The target is a putative bacterial gamma-glutamylcyclotransferase.

Target sequence: MNKLFVYGTLVPGRANEHWLKNIGGTFTPATLYGVLIADGWGAAQGYPAILPCEPDSGVGEAVAGVVFASDELPAHWRALDDFEGEGYERIKVRVRLDDGTLDEAWVYALRVDDERRAKLLAGELD

Starting antibody Fv, with heavy (H:) and light (L:) chains each numbered sequentially and target residues left unprefixed: VH: QVQLQQSGTELVMPGASVKMSCKASGYTFTKHPMHWVKQRPGQGLEWIGSINPYNGYTSHNEKFKGKATLTVDESSSTAYMQLSSLTSEDSAVYFCSRDYLGMYYFDYWGQGTSVTVSS VL: DIVLTQSPAILSVSPGERVSFSCRASQNLYPFLHWYQQRTNESPRLIIKYASELVSGIPSRFSGSGSGTDFTLSINSVESEDIADYYCQQSSSDPLTFGGGTKLELK

Predicted starting complex, target first:
């Protein structure tokens, strides 16, 4: 799967756009449902982190972004993972395209253990 | 209830400086960058710049570098903008606006601070 | 800098009419385009985010559409409280920019 959903600094026009533009590929509008986390690392980066969750879970929100697609992504995952750092993990998600169809993509999500994840998804972490 | 309460009207002389405030309440101040927007009478909106209260990082429209200085006081949940070397072109209403979690859209706005630079 | 061109400058309508506001961008914005309403002597108010997402608390008669460079805000049945200036704003790149606005007025 050679697709990455981005909503922050990697988006075309934002501070780190060069990472994906230098790989070369296509950008398509999409939406990912999740909880936006602005504390700590995310706030220091100037963009919130995301914890993907189900649309019908009663938590989270629709987050607009773009899907980057390129057959060259496999040669670049290590560099992208290093850029995002240990605070994030790359996971598979389903995103909604503008035509209403679902597609699979990678996303860099906030790296948390199960206990912290449960608290963040419940809105309890301060 | 999220509120952004701005300081009152300023009547100032050319060449002076003015510092206006935007006091935030009803949310965690450090989670949302604060932006400033200029509106001259009968004209549209112009983005001045932003400050992230979490780390003090600022970004400016190039047109306002050297004109506008953005700061925050976390303890009072207040953002400030100082305008220097005022001219008649600086006569406007200035809004503070909250950037939802750094996503660059403005979900709450202050009531505006009017600045009139007399000749 | 991304230029947003709003047209027309003034829309004159009767209550109950459908009205559309145009915003054209000088480059692809993807969905990163937002709409604000500003009534006389008030601050702007966010009504649409990401081209088409209606903000909570905004009446359902408002809608947004478009992507890329051509965006539309619509009111399907204008009410007197909708009389205001309307602005689009892009969040695709710095500096953030606004369109010149469209004034909605009653005939």
């Amino acid at each position: 799967m050679n697709k990455l959903f981005v909503y922050g600094t990697l988006v075309p026009g934002r501070a780190n756009e060069h990472w994906l533009k230098n790989i070369g590929g296509t950008f398509t509008p999409a939406t990912l449902y999740g909880v936006l986390i602005a504390d700590g690392w995310g706030a220091a980066q100037g963009y919130p982190a995301i914890l993907p969750c189900e649309p019908d879970s009663g938590v989270g929100e629709a987050v607009a972004g773009v899907v980057f697609a390129s057959d060259e992504l496999p040669a670049h995952w290590r560099a992208l993972d290093d850029f995002e750092g240990e605070g994030y993990e790359r996971i598979k998600v389903r995103v909604r395209l503008d035509d209403g169809t679902l597609d699979e993509a990678w996303v860099y999500a906030l790296r948390v253990d199960d206990e912290r994840r449960a608290k963040l998804l419940a809105g309890e972490l301060d | 209830q999220v509120q952004l309460q701005q300081s009152g009207t300023e009547l100032v002389m050319p060449g002076a400086s003015v510092k206006m405030s935007c006091k935030a309440s009803g949310y965690t101040f450090t989670k949302h960058p604060m932006h400033w927007v200029k509106q001259r009478p009968g004209q549209g909106l112009e983005w001045i710049g932003s400050i992230n209260p979490y780390n003090g990082y600022t970004s400016h429209n190039e047109k306002f570098k050297g004109k506008a200085t953005l700061t925050v006081d976390e303890s009072s949940s207040t953002a400030y903008m100082q305008l220097s070397s005022l001219t008649s072109e600086d006569s406007a209403v200035y809004f503070c606006s909250r950037d939802y979690l750094g996503m660059y859209y403005f979900d709450y706005w202050g009531q505006g601070t009017s600045v009139t630079v007399s000749s | 800098d991304i230029v947003l061109t709003q047209s027309p400058a003034i829309l004159s309508v009767s209550p109950g009419e459908r009205v559309s506001f145009s915003c054209r961008a000088s480059q692809n914005l993807y969905p990163f385009l937002h709409w604000y309403q500003q009534r006389t002597n008030e601050s702007p108010r966010l009504i649409i985010k990401y081209a088409s997402e209606l903000v909570s608390g905004i009446p359902s008669r408002f809608s947004g559409s478009g992507s890329g460079t051509d965006f539309t805000l619509s009111i399907n049945s204008v009410e007197s409280e909708d009389i205001a200036d309307y602005y689009c704003q892009q969040s695709s790149s710095d500096p953030l920019t606004f369109g010149g606005g469209t004034k909605l007025e009653l005939k």

All structures and binding effects described here are computed, and none has been tested experimentally.

Given L:Tyr50→Phe, the model expects improved binding. This CDR-L2 residue packs against Ala64, on a target strand, both before and after the replacement. The ring is evidently enough for that contact, and losing the hydroxyl may suit a small nonpolar neighbor that offers no side-chain hydrogen bond. The mutant becomes the parent sequence.

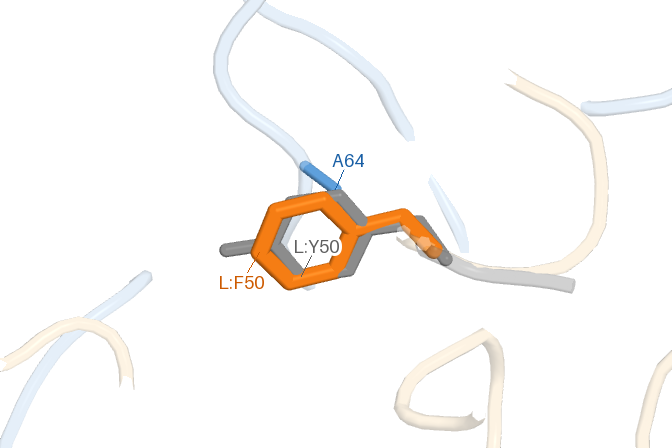
L:Tyr50→Phe beside Ala64, with the old side chain in gray, the new one in orange and the target in blue. Here and below, any dashes link polar atoms that lie close in one sampled model; the discussion ignores those that don't recur across predictions.

The predicted effect of L:Ser91→Leu is to lower affinity sharply. In the parent sequence, this CDR-L3 serine only grazes Arg14. The mutant yields no reliable bound structure, so the cause is uncertain, although a branched leucine may not fit the space a serine occupies. Serine is retained.

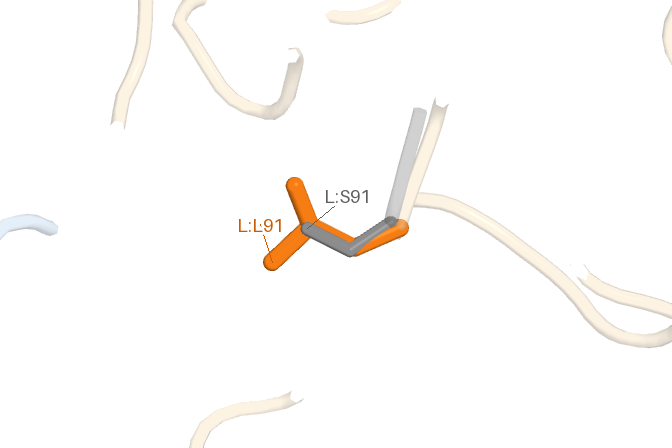
L:Ser91→Leu, with no target residue near enough to be drawn.

With H:Lys31→Tyr installed, the antibody is predicted to be a far inferior binder. The CDR-H1 lysine lies against Ala38 and, in the starting model, also forms a salt bridge with Asp39. Tyrosine trades a flexible, positive side chain for a neutral ring, which plausibly suits this acidic spot less well. The mutant cannot be placed on the target with confidence and is discarded.

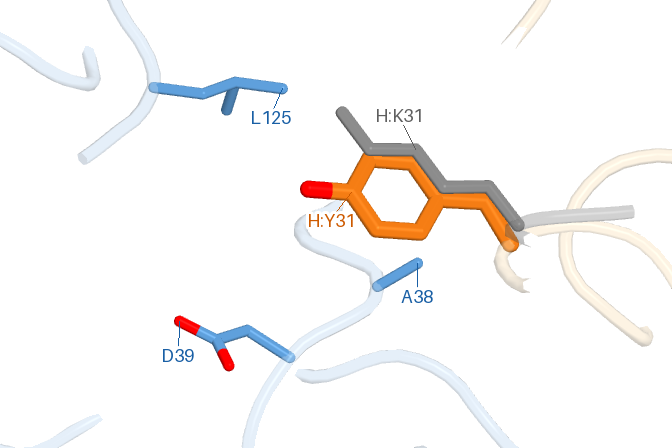
H:Lys31→Tyr with Ala38, Asp39 and Leu125.

L:Ser93→Tyr appears roughly inconsequential for predicted binding. The CDR-L3 serine rests on Gly13, and tyrosine keeps that contact while extending to Pro12. This target loop seems to have room for an aromatic ring, but the added surface brings no clear benefit. The parent sequence is unchanged.

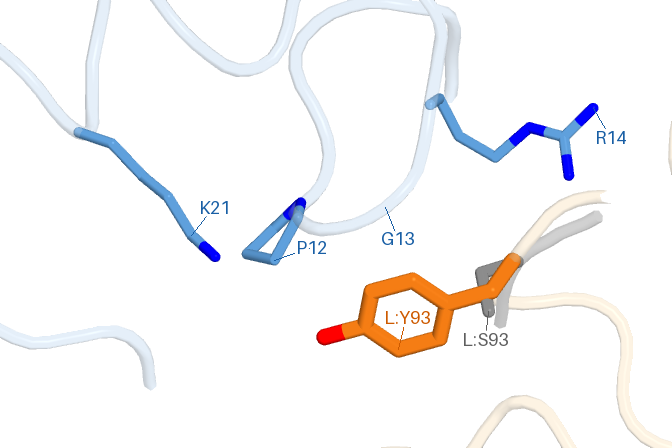
L:Ser93→Tyr with Pro12, Gly13, Arg14 and Lys21.

Given L:Pro31→Ala together with L:Asp94→Glu, binding is expected to be greatly diminished. In the parent sequence, L:Pro31 of CDR-L1 packs against Pro29, and L:Asp94 of CDR-L3 forms a salt bridge with Arg14. Alanine removes a ring that restrains the backbone, while glutamate lengthens the reach of the charge. No dependable complex emerges, and this mutant alone cannot apportion the loss. Neither replacement is kept.

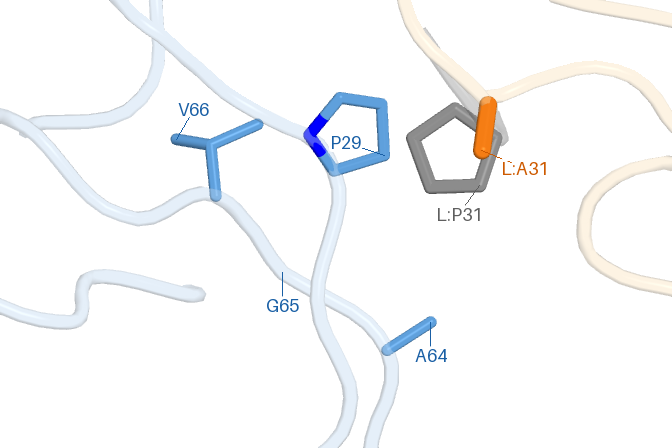
L:Pro31→Ala with Pro29, Ala64, Gly65 and Val66.

In the model, H:Tyr104→Leu raises affinity. The CDR-H3 tyrosine packs against Arg14 and hydrogen-bonds to it, whereas leucine only brushes Arg14 and Tyr47. The neighboring H:Met103, meanwhile, gains a contact with Leu36. The smaller side chain may let CDR-H3 settle against the nonpolar surface there, outweighing the lost hydrogen bond. This mutant becomes the parent sequence.

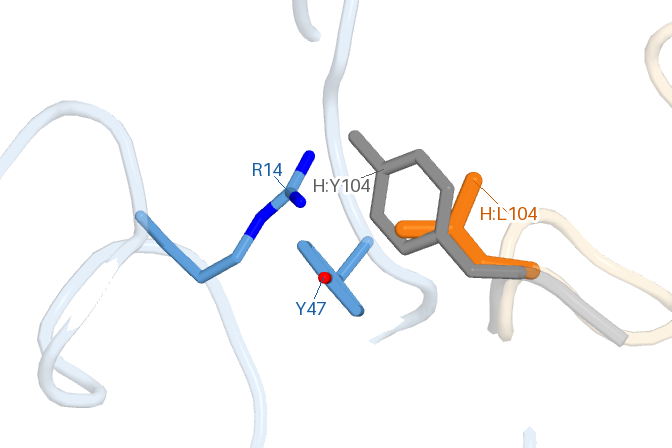
H:Tyr104→Leu with Arg14 and Tyr47.

With L:Asp94→Glu installed on its own, the binder is expected to be markedly inferior. The salt bridge to Arg14 disappears, leaving glutamate in slight contact with Gly13, and H:Tyr100 no longer packs against Glu61. L:Phe32 and the L:Ser91 backbone now engage Arg14, and L:Ser93 hydrogen-bonds to the Gly13 backbone, but these gains do not compensate. Because the charge is unchanged, the salt bridge probably depends on the shorter reach of aspartate, which is retained.

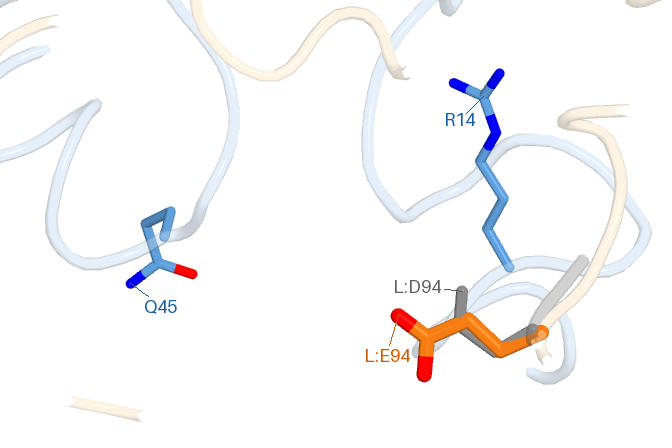
L:Asp94→Glu with Arg14 and Gln45.

The pairing of L:Ser91→Gly and L:Ser92→Arg appears detrimental to predicted binding. Both CDR-L3 serines originally make only glancing contact with the Pro12–Arg14 loop. In the mutant, both positions hydrogen-bond to Arg14 through their backbones, and the new arginine also bonds to the Pro12 backbone. However, the L:Asp94 salt bridge is lost, as is the packing of L:Tyr30 against Pro29. The new bonds seem a poor exchange, and the parent sequence stands.

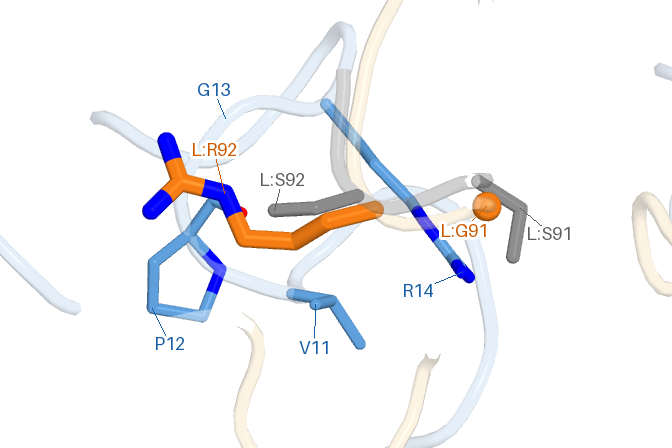
L:Ser91→Gly and L:Ser92→Arg with Val11, Pro12, Gly13 and Arg14.

Given L:Ser91→Gly alone, the model again expects diminished binding. The backbones of L:Gly91 and L:Ser92 hydrogen-bond to Arg14, and L:Phe32 packs against it, while the same L:Asp94 and L:Tyr30 contacts are lost. Glycine is therefore sufficient to cause these losses without the arginine. Since leucine also fares poorly, position 91 may need a small side chain that supports the shape of the loop. Serine stays.

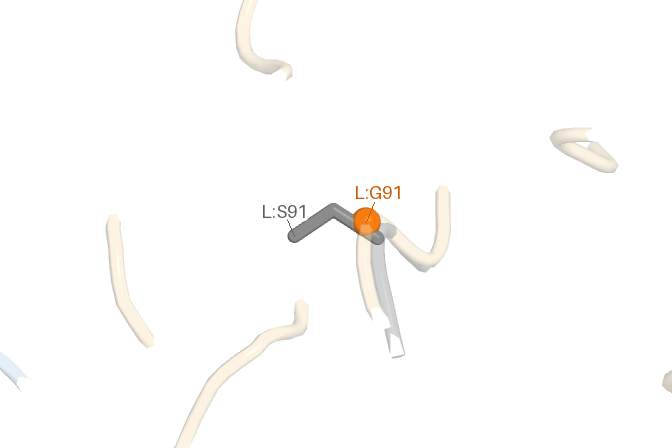
L:Ser91→Gly, with no target residue within drawing range.

The computed effect of L:Ser92→Arg with L:Asp94→Glu is a steep fall in affinity. The light touch of L:Ser92 on the target loop and the L:Asp94 salt bridge give way to a complex too uncertain to interpret. Glutamate alone already carries a large predicted penalty, and the arginine does not rescue it. Both replacements are dropped.

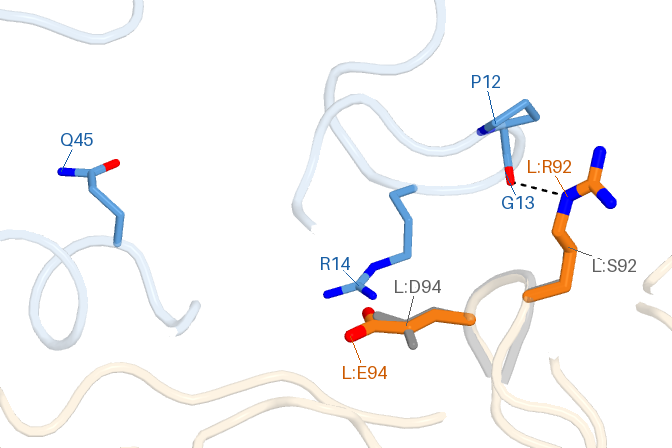
L:Ser92→Arg and L:Asp94→Glu with Pro12, Gly13, Arg14 and Gln45.

With L:Pro31→Ala and L:Ser92→Arg installed, the mutant is modeled as a much poorer binder. Alanine gives up the packing against Pro29 and finds no stable partner. Arginine reaches further than serine, packing against Pro12 and hydrogen-bonding to its backbone, but brings a positive charge close to Lys21. Lost packing and charge repulsion could both contribute, and neither replacement is tested alone. The parent sequence is retained.

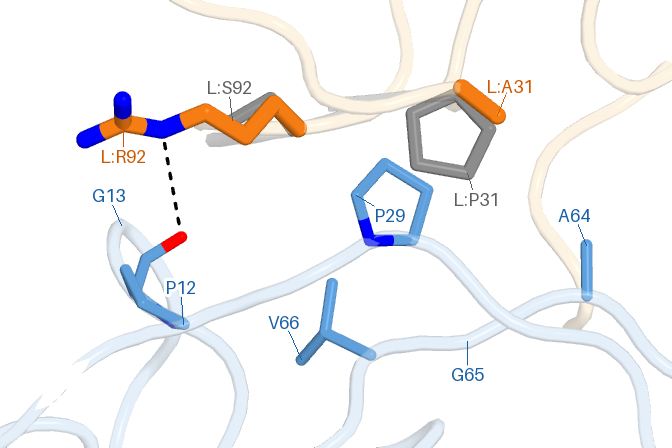
L:Pro31→Ala and L:Ser92→Arg with Pro12, Gly13, Pro29 and the Ala64–Val66 segment.

H:Asn52→Phe combined with L:Ser93→Leu appears strongly detrimental in the predictions. The CDR-H2 asparagine lightly touches Ala43 and Ala44, whereas phenylalanine packs against both and against Gly46. Leucine rests on Gly13, as serine does. The L:Ser91 backbone gains a hydrogen bond to Arg14, but the L:Asp94 salt bridge and the contact of L:Tyr30 with Pro29 are lost. Added bulk may shift the antibody on the target, though it is unclear which replacement is responsible. Neither is carried forward.

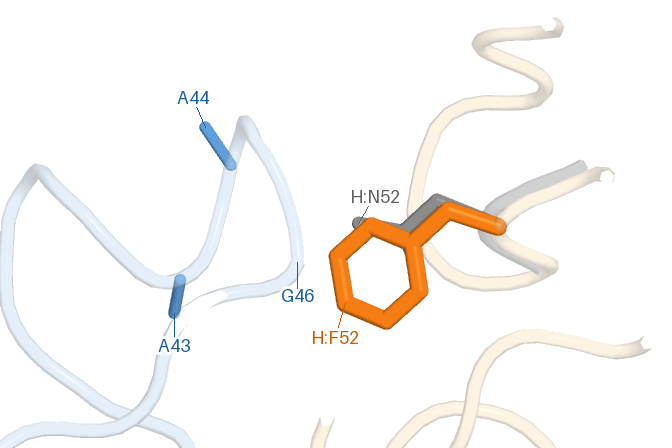
H:Asn52→Phe with Ala43, Ala44 and Gly46.

Given H:Tyr54→Met and L:Glu53→Gln, the expectation is improved binding. In CDR-H2, methionine only skims Trp41, against which tyrosine packs. In CDR-L2, glutamate makes marginal contact with Ala62 and Ala64, whereas glutamine hydrogen-bonds to the Ala62 backbone. An amide can donate a hydrogen bond where a carboxylate cannot, and it removes a negative charge near Glu61. This may explain the gain, but the two replacements are not separated. Both enter the parent sequence, although L:Tyr30 loses its packing against Pro29.

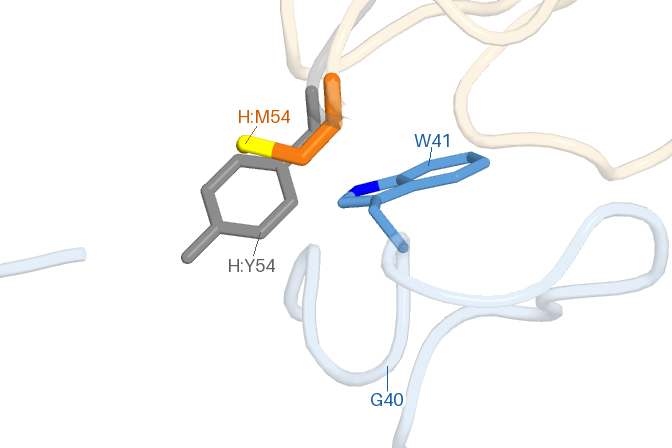
H:Tyr54→Met with Gly40 and Trp41.

Together, H:Leu101→Gly and L:Asp94→Glu are predicted to lower affinity substantially. The CDR-H3 leucine packs against Leu36 and Pro48, while glycine only grazes Ala38 and the Gly46–Pro48 stretch. Glutamate again fails to form the salt bridge, and L:Pro31 loses contact with Pro29, although L:Phe32 and the L:Ser91 backbone engage Arg14. Removing a hydrophobic side chain is probably costly, but glutamate alone could account for the result. The mutant is discarded.

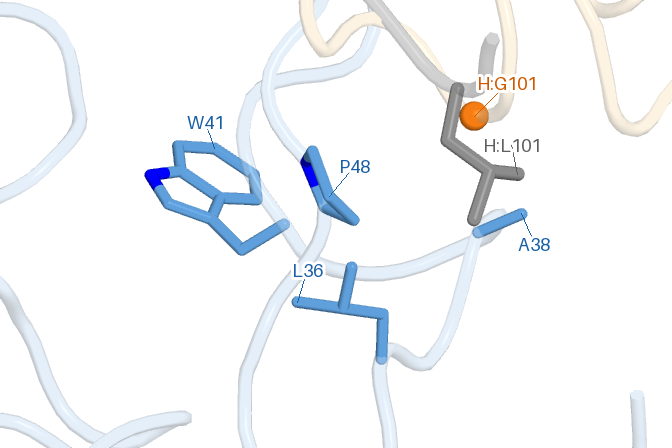
H:Leu101→Gly with Leu36, Ala38, Trp41 and Pro48.

The best design carries L:Tyr50→Phe, H:Tyr104→Leu, H:Tyr54→Met and L:Glu53→Gln. It is predicted to bind far better than the starting antibody, and its interface is modeled with confidence.

Final sequence: VH: QVQLQQSGTELVMPGASVKMSCKASGYTFTKHPMHWVKQRPGQGLEWIGSINPMNGYTSHNEKFKGKATLTVDESSSTAYMQLSSLTSEDSAVYFCSRDYLGMLYFDYWGQGTSVTVSS VL: DIVLTQSPAILSVSPGERVSFSCRASQNLYPFLHWYQQRTNESPRLIIKFASQLVSGIPSRFSGSGSGTDFTLSINSVESEDIADYYCQQSSSDPLTFGGGTKLELK

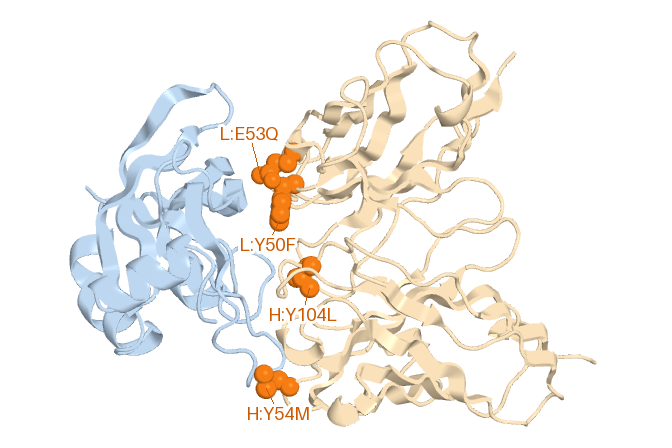
The whole final complex, with the target in pale blue, the binder in pale orange and the side chains that differ from the start as orange spheres.

For this target, the predictions favor an aspartate at L:94 paired with Arg14, supported by serine at L:91. Every interpretable mutant that loses this salt bridge is predicted to bind worse, even when it gains hydrogen bonds. The nonpolar surface formed by Tyr7, Leu36, Tyr47 and Pro48 is matched by the aliphatic side chains of H:Leu101, H:Met103 and H:Leu104. On the light chain, L:Tyr30, L:Pro31 and L:Phe32 present rings to Val11, Pro12, Phe27, Pro29, Gly65 and Val66, and phenylalanine is preferred to tyrosine at L:50, against Ala64.

Elsewhere, the best model places H:Lys31 at Ala38, H:Pro33 against Trp41 and H:Tyr100 in a hydrogen bond with Glu61. The neutral amides of H:Asn52 and L:Gln53 bond to exposed target backbone, the former at Trp41 and Ala43 and the latter at Ala62, with glutamine supported only in combination with H:Met54.

The predictions argue against glutamate at L:94, glycine or leucine at L:91, and tyrosine at H:31. Arginine at L:92, alanine at L:31, phenylalanine at H:52, leucine at L:93 and glycine at H:101 occur only in unfavorable pairs, so the case against each is less certain. Overall, the models favor modest replacements that preserve the pairing with Arg14 over larger side chains that simply add contact.